The target is an SMI1/KNR4 family protein from Bacillota, or possibly one domain of it. Its site is largely helical, with a hydrophobic patch beside several basic side chains, and the binder is an antibody Fv.

Target sequence: MTYTEYLSKIKDSNINLERLNIVIGRKTNVPYSKGCYQENDIWYFYDVNERQDLVITKTGTEDEIFGYLYLITRALLKQYRS

Starting Fv: VH: QVQLQESGPGLVKPSETLSLTCTVSGFTSDDDQWHWVRQAPGKGLEWLGVILNGGGAEYNTPFTSRLTISVDTSKNQFSLKLSSVTAADTAVYYCARETKDDDYHWGQGTLVTVSS VL: EIVLTQSPDFQSVTPKEKVTITCRASQSVGNNLHWYQQKPDQSPKLLIKHASTLQSGIPSRFSGSGSGTDFTLTINSLEAEDAATYYCQQDYTLPETFGQGTKLEIK

Predicted complex (target, then binder):
């Protein structure tokens, strides 16, 4: 899944990434955030813990990281379903 | 409507790689999630992992170093490879489809025995 | 990881009695808890999703209740065909987990 494909799925589903604490394309220190960023043509997926440490938990290509981010997005949506 | 069928060798030698394929027939969605679950003889269900068509996967913690799940959308198949197997990996292996409405559709299961 | 603990592990039950099976989660799963029935040599069958939603084709004698950490599956008037093993499952967080199972037998 490319970055563009991910954004298209988010838009088509009216998903609010900010409410899910998902950050794309940059780092953050906001606790419990999940996100990804690119450096030197490598994509990184990270979690921010309660102590504001950014912990990288996956690395890979654009396709690998956005595929994983979409899986995580779907898992977080289950948590907010009522 | 949707049918899932597990296939692969029923007998695998210790230290080798267990390899299974799930063949899917019928209508599916790009948002379906594809699971592997196993059940050792006389034991409970154990979730192994999940994959999306986009390639995003997550594995149960004990399996992160040994397990790979992959998807081939052109063949309507997804696969499991479990490396370095032991007798403890003897189980019935199920593939399952989860829809975005949390409905689950299960394959019939296939027994894999790990023995010399 | 969220541990699901079922009670009882085993129950021998007379037909037409009410049966109650419990599932306790080690942390809250909201309503993301599902119940399965598994008969010998068969795949698991989804009975109830989201704690209380009865699936199509499942008899109305089955019901589910609870939220958060404490969940109950009820069979209001047990029938012989209900002899099976019952599992709870959570999909609130990855990894997904199952309870250890509750085996029901007919006296």
């Amino acid at each position: 899944m490319t970055y563009t494909e991910y954004l298209s799925k988010i838009k088509d589903s009216n998903i609010n990434l900010e409410r899910l604490n998902i950050v794309i394309g940059r780092k953050t220190n906001v606790p419990y955030s999940k996100g990804c960023y690119q450096e030197n043509d490598i994509w990184y997926f990270y979690d921010v813990n309660e102590r504001q440490d950014l912990v990288i938990t996956k690395t890979g290509t654009e396709d690998e990281i956005f595929g994983y981010l979409y899986l995580i997005t779907r898992a977080l949506l289950k948590q907010y379903r009522s | 409507q949707v049918q899932l069928q597990e296939s692969g060798p029923g007998l695998v030698k210790p230290s080798e790689t267990l390899s299974l394929t799930c063949t899917v027939s019928g209508f599916t969605s790009d948002d379906d999630q594809w699971h592997w679950v196993r059940q050792a003889p006389g034991k409970g269900l154990e979730w192994l992992g999940v994959i999306l068509n986009g390639g995003g996967a997550e594995y149960n913690t004990p399996f992160t170093s040994r397990l790979t799940i992959s998807v081939d959308t052109s063949k309507n198949q997804f696969s499991l490879k479990l490396s370095s197997v032991t007798a403890a990996d003897t189980a019935v292996y199920y593939c399952a489809r989860e829809t975005k409405d949390d409905d689950y559709h299960w394959g019939q299961g296939t027994l894999v025995t790990v023995s010399s | 990881e969220i541990v699901l603990t079922q009670s009882p592990d085993f129950q021998s039950v007379t037909p037409k009695e009410k049966v109650t099976i419990t599932c306790r989660a080690s942390q809250s799963v909201g309503n993301n808890l599902h119940w399965y029935q598994q008969k010998p040599d068969q795949s698991p069958k989804l009975l109830i999703k989201h704690a209380s939603t009865l699936q199509s084709g499942i008899p109305s004698r089955f019901s589910g209740s609870g939220s958060g950490t404490d969940f109950t599956l009820t069979i209001n008037s047990l029938e012989a065909e209900d002899a099976a093993t019952y599992y709870c499952q959570q999909d609130y967080t990855l990894p997904e987990t199952f309870g250890q199972g509750t085996k029901l037998e007919i006296k």

All structures and outcomes here are predictions, and none has been tested experimentally. Binder residues carry the prefix HC (heavy chain) or LC (light chain), unprefixed residues belong to the target, and numbering is sequential along each chain.

At the start, HC V50, HC L52 and LC L94 gather around L71. HC E98, LC D91 and LC E96 form salt bridges with K78, while HC D31 pairs with K9 and R74. Each round alters the parent sequence, meaning the best design so far.

Round 1 combines HC D30Y with LC L94R, and predicted binding is severely impaired. HC position 30 loses its faint contact with K9. In CDR-L3, the leucine that lay against L71 becomes an arginine beside K78, and the Fv adopts a different pose. Lost hydrophobic contact and charge repulsion are plausible causes, although neither replacement is tested alone.

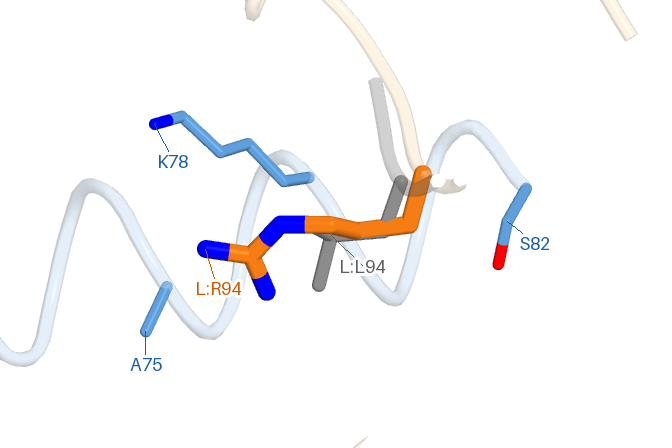
LC L94R near A75, K78 and S82, with the old binder overlaid on the new pose (old side chain gray, new orange, target residues blue). Here and below, any dashes link polar atoms that lie close in one sampled model; only those that persist from model to model count as bonds in the text.

Round 2 makes LC Y92T, and the computed effect is unfavorable for binding. This CDR-L3 position keeps its backbone hydrogen bond to Q79, but the short threonine does not reproduce the ring's packing against that residue. Salt bridges from HC D31 to R74 and from LC E96 to K78 also disappear.

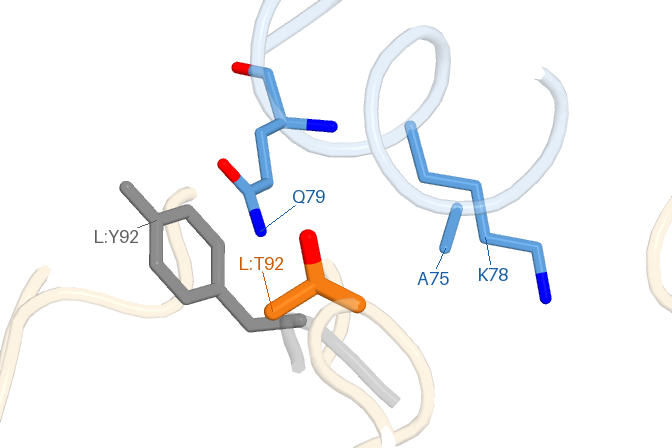
LC Y92T beside A75, K78 and Q79.

In round 3, with HC G56Y and LC T93I, modelled engagement of the target wanes. The CDR-H2 glycine only grazes G67, Y68 and L71, whereas tyrosine rests on all three and hydrogen bonds to the E64 backbone. However, the isoleucine gives up a light contact with Q79, and polar links to R74, Y68 and K78 are lost elsewhere. The added packing may come at the expense of the surrounding fit.

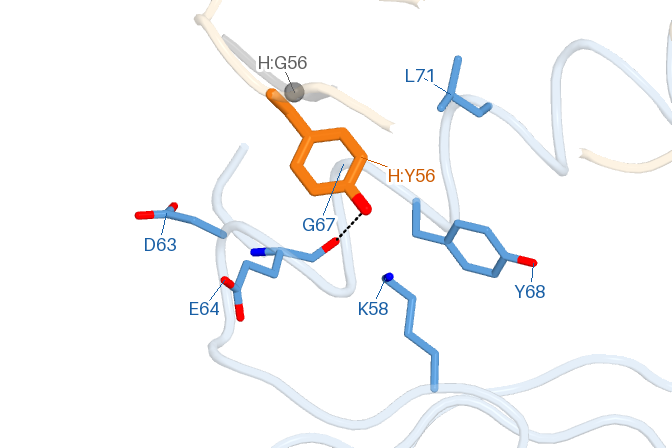
HC G56Y near E64, G67, Y68 and L71, with the old binder overlaid on the new pose.

With HC G56A alone in round 4, the binder is predicted to underperform the parent sequence. The new methyl group meets G67, while HC V50 loses contact with L71. Even this small side chain seems to disturb how the loop sits on the helix.

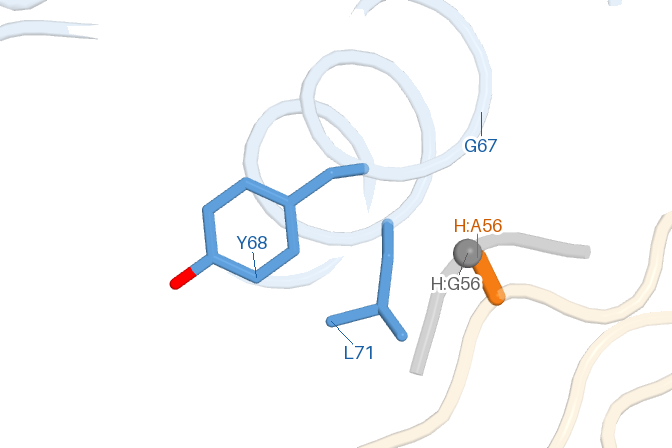
HC G56A beside G67, Y68 and L71.

Round 5, HC G56N, is a predicted loss for binding. Asparagine adds hydrogen bonds to D63 and the M1 backbone, but the pose shifts and the same polar links break as in round 3. New hydrogen bonds must be weighed against those they displace.

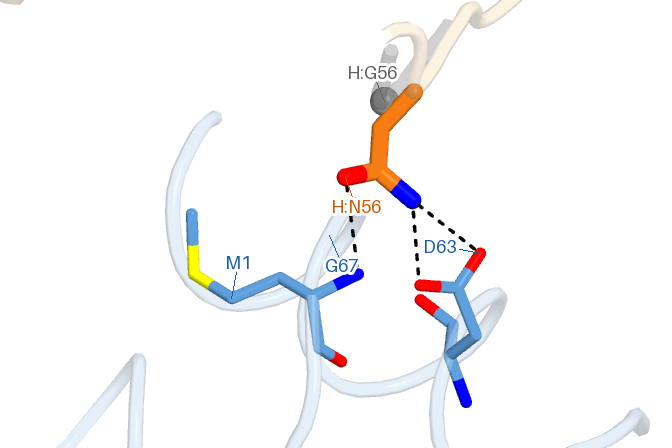
HC G56N near M1, D63 and G67, with the old binder overlaid on the new pose.

Under HC E98D in round 6, binding is expected to be impaired. The CDR-H3 acid still pairs with K78, although HC E58 loses its hydrogen bond to Y68. Aspartate is one methylene shorter and may reach the lysine less comfortably, but the contacts do not establish this.

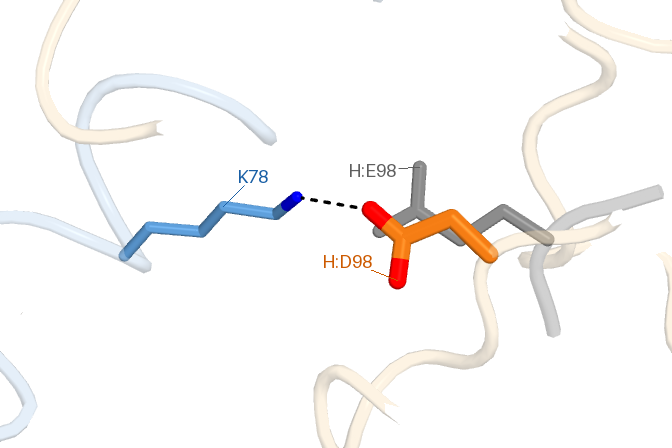
HC E98D beside K78.

Round 7 introduces HC G56I, whose computed effect on binding is strongly unfavorable. No reliable pose emerges, so contacts cannot be compared. Together with the other replacements here, the result suggests that the loop needs glycine's small size or backbone freedom.

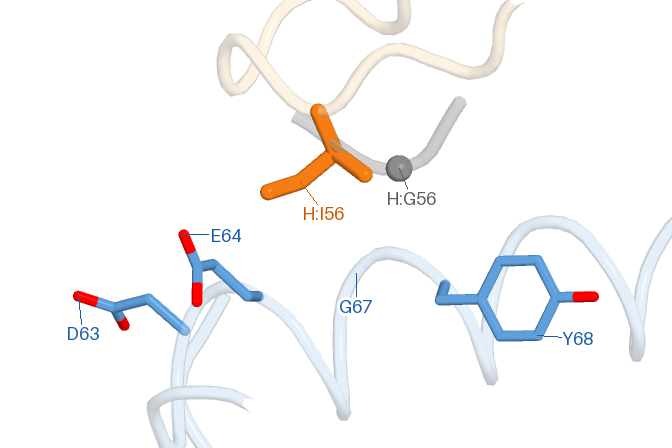
HC G56I with D63, E64, G67 and Y68.

In round 8, predicted engagement by the HC G54A variant intensifies. This CDR-H2 glycine only brushes M1, D63 and G67. Alanine settles against M1 with no contacts lost elsewhere, probably filling a small gap. Two nearby glycines can thus respond oppositely to the same methyl group. HC G54A enters the parent sequence.

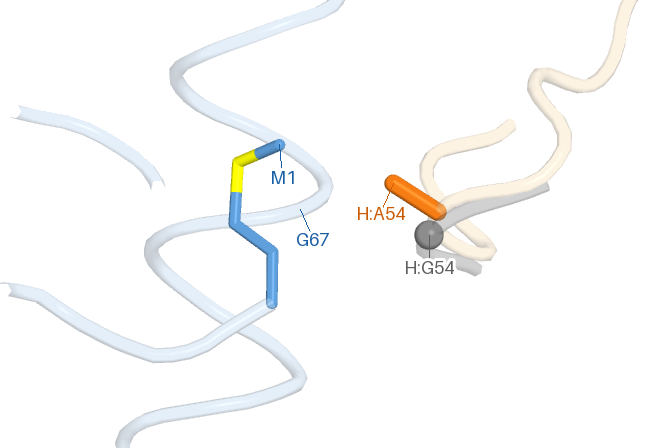
HC G54A beside M1 and G67.

With LC N32R and LC D91E in round 9, the modelled binder outperforms the parent sequence. In CDR-L1, arginine exchanges a hydrogen bond to the K78 backbone for packing against K78 and S82, despite the like charge. In CDR-L3, the longer acid keeps its salt bridge to K78 and may help offset that repulsion. LC Y92 gains contact with S82 and LC T93 hydrogen bonds to Q79, although HC D102 loses its salt bridges and LC L94 leaves L71. The two contributions cannot be separated, and both replacements are carried forward.

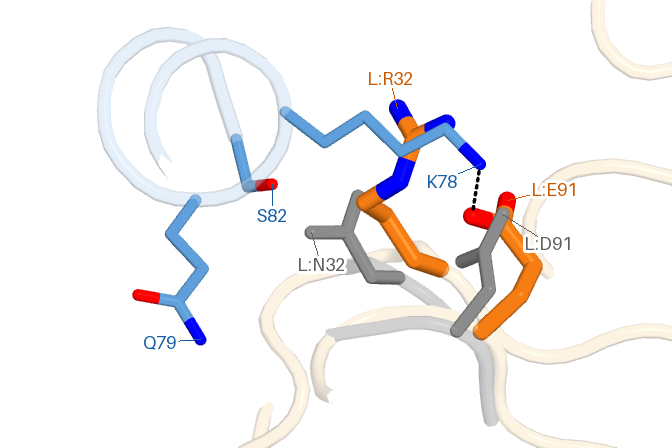
LC N32R and LC D91E around K78, Q79 and S82.

Round 10 pairs HC E58I with LC R32Y, a large predicted loss for binding. In CDR-H2, isoleucine trades the hydrogen bond to Y68 for nonpolar contact with Y68, L71 and I72. The new tyrosine still lies against K78 and S82, while HC D31 loses its salt bridge to R74. Extra hydrophobic contact apparently fails to compensate, though either replacement could be responsible.

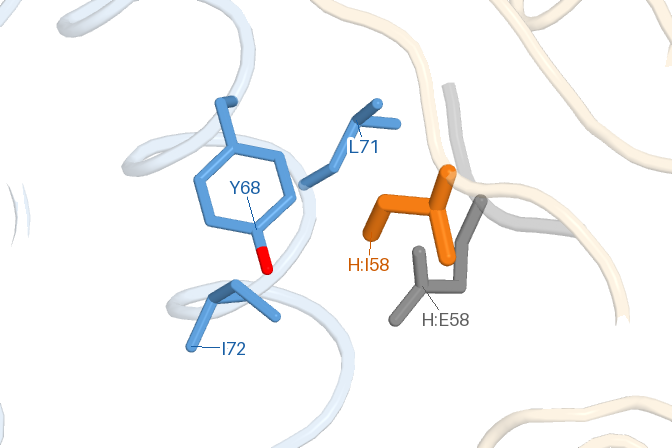
HC E58I beside Y68, L71 and I72.

Under HC G56Y and LC T93Q in round 11, computed binding is greatly impaired. Tyrosine again spreads over the helix, now hydrogen bonding to K58, while HC V50 comes off L71. Glutamine fails to keep threonine's hydrogen bond to Q79. Both changes may contribute, and the result fits a preference for glycine at HC position 56.

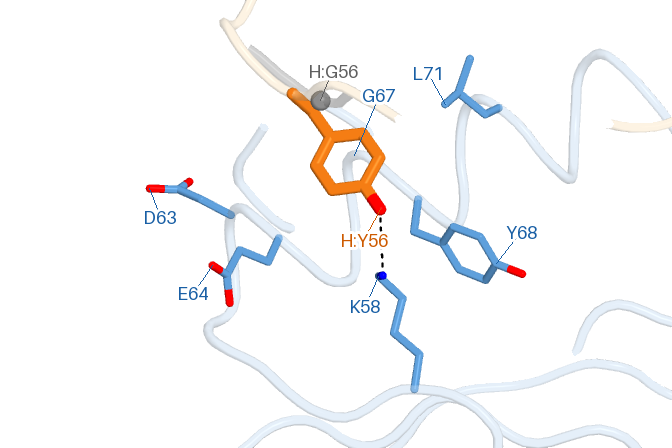
HC G56Y near K58, E64, Y68 and L71, with the old binder overlaid on the new pose.

Round 12 makes HC D31S and HC Q33E in CDR-H1, and the predicted effect is neutral for binding. Serine keeps the backbone hydrogen bond to R74 but gives up the salt bridge, while the new glutamate pairs with both R74 and K78. Moving the charge along the loop seems an even exchange, and the parent sequence stays unchanged.

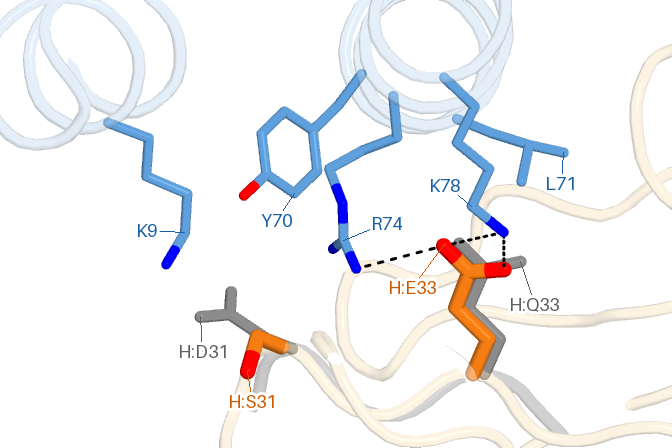
HC D31S and HC Q33E near K9, Y70, R74 and K78.

In round 13, with HC L52I and HC E58Y, modelled engagement wanes sharply. In the parent sequence, the leucine lies against Y70 and L71 and the glutamate hydrogen bonds to Y68. The variant has no dependable pose, so its contacts offer no explanation.

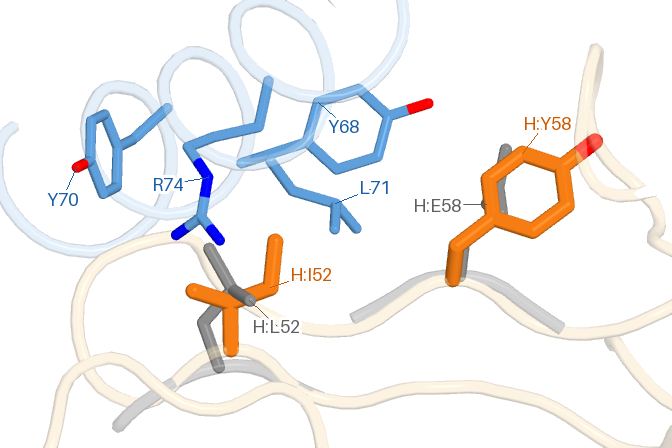
HC L52I and HC E58Y near Y68, Y70 and L71, with the variant overlaid on the earlier pose.

With HC L52N and LC L94F in round 14, the binder is predicted to outperform the parent sequence. Asparagine exchanges packing on Y70 and L71 for a hydrogen bond to the G67 backbone. Phenylalanine covers L71 and A75, where leucine only skimmed A75. HC E58 also packs against Y68 and L71, although HC D31 loses its salt bridge to R74. The replacements may be complementary, with one covering the hydrophobic surface that the other vacates. Both are carried forward.

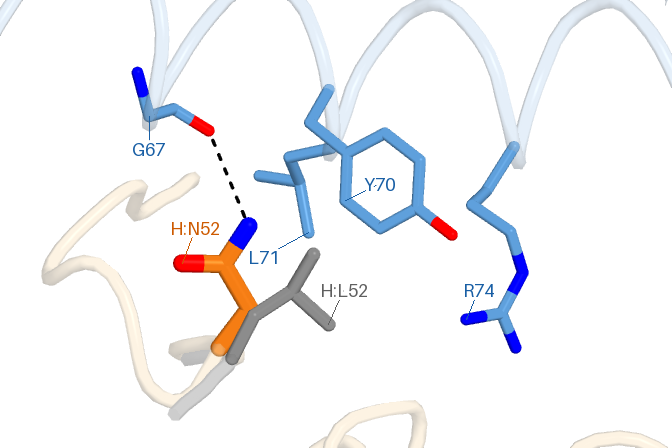
HC L52N beside G67, Y70, L71 and R74.

Round 15, HC Q33L, is computed to be binding-neutral. The side chain moves its contact from R74 to L71, and HC D31 swaps its backbone hydrogen bond to R74 for a salt bridge. The changes appear to balance, and the replacement is not kept.

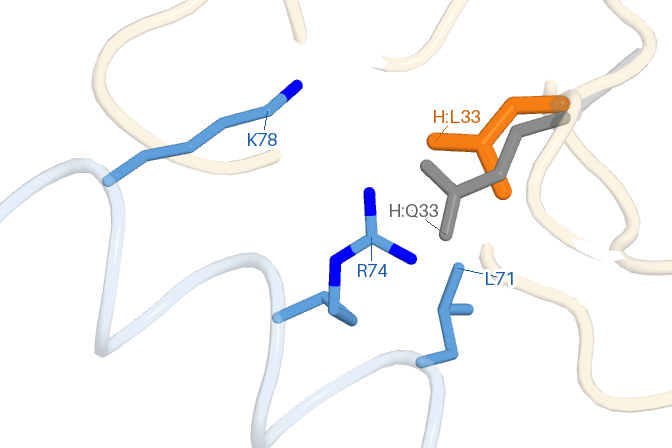
HC Q33L near L71, R74 and K78.

The best design is therefore that of round 14, which carries HC L52N, HC G54A, LC N32R, LC D91E and LC L94F. It is predicted to bind far better than the start, and its interface is modelled with confidence.

Final Fv: VH: QVQLQESGPGLVKPSETLSLTCTVSGFTSDDDQWHWVRQAPGKGLEWLGVINNAGGAEYNTPFTSRLTISVDTSKNQFSLKLSSVTAADTAVYYCARETKDDDYHWGQGTLVTVSS VL: EIVLTQSPDFQSVTPKEKVTITCRASQSVGNRLHWYQQKPDQSPKLLIKHASTLQSGIPSRFSGSGSGTDFTLTINSLEAEDAATYYCQQEYTFPETFGQGTKLEIK

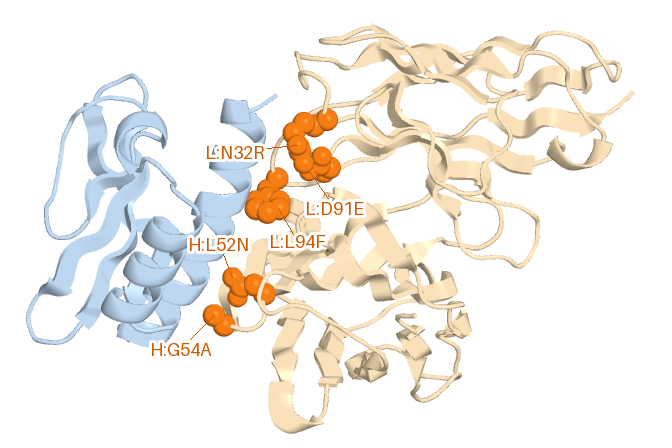
The final complex, with the target pale blue, the binder pale orange and side chains that differ from the start as orange spheres.

Against this target, the predictions favor hydrophobic cover for L71 and A75, supplied by HC V50 and LC F94, next to long acidic side chains for K78, supplied by HC E98 and LC E91. They also favor the aromatic LC Y92 and the hydrogen bonding LC T93 at Q79, with LC R32 reaching S82. On the other side, the preferred design has a methyl group against M1 from HC A54 and hydrogen bonds from HC N52 to G67 and from HC E58 to Y68. An acid near R74 serves about equally at HC position 31 or 33. Several of these preferences rest on paired replacements.

The predictions disfavor shortening HC E98 or shrinking LC Y92 and, less certainly, placing a positive charge at LC position 94 or a hydrophobic residue at HC position 58. Most consistently, they favor keeping glycine at HC position 56, where every variant tried fares worse, even when it adds contacts.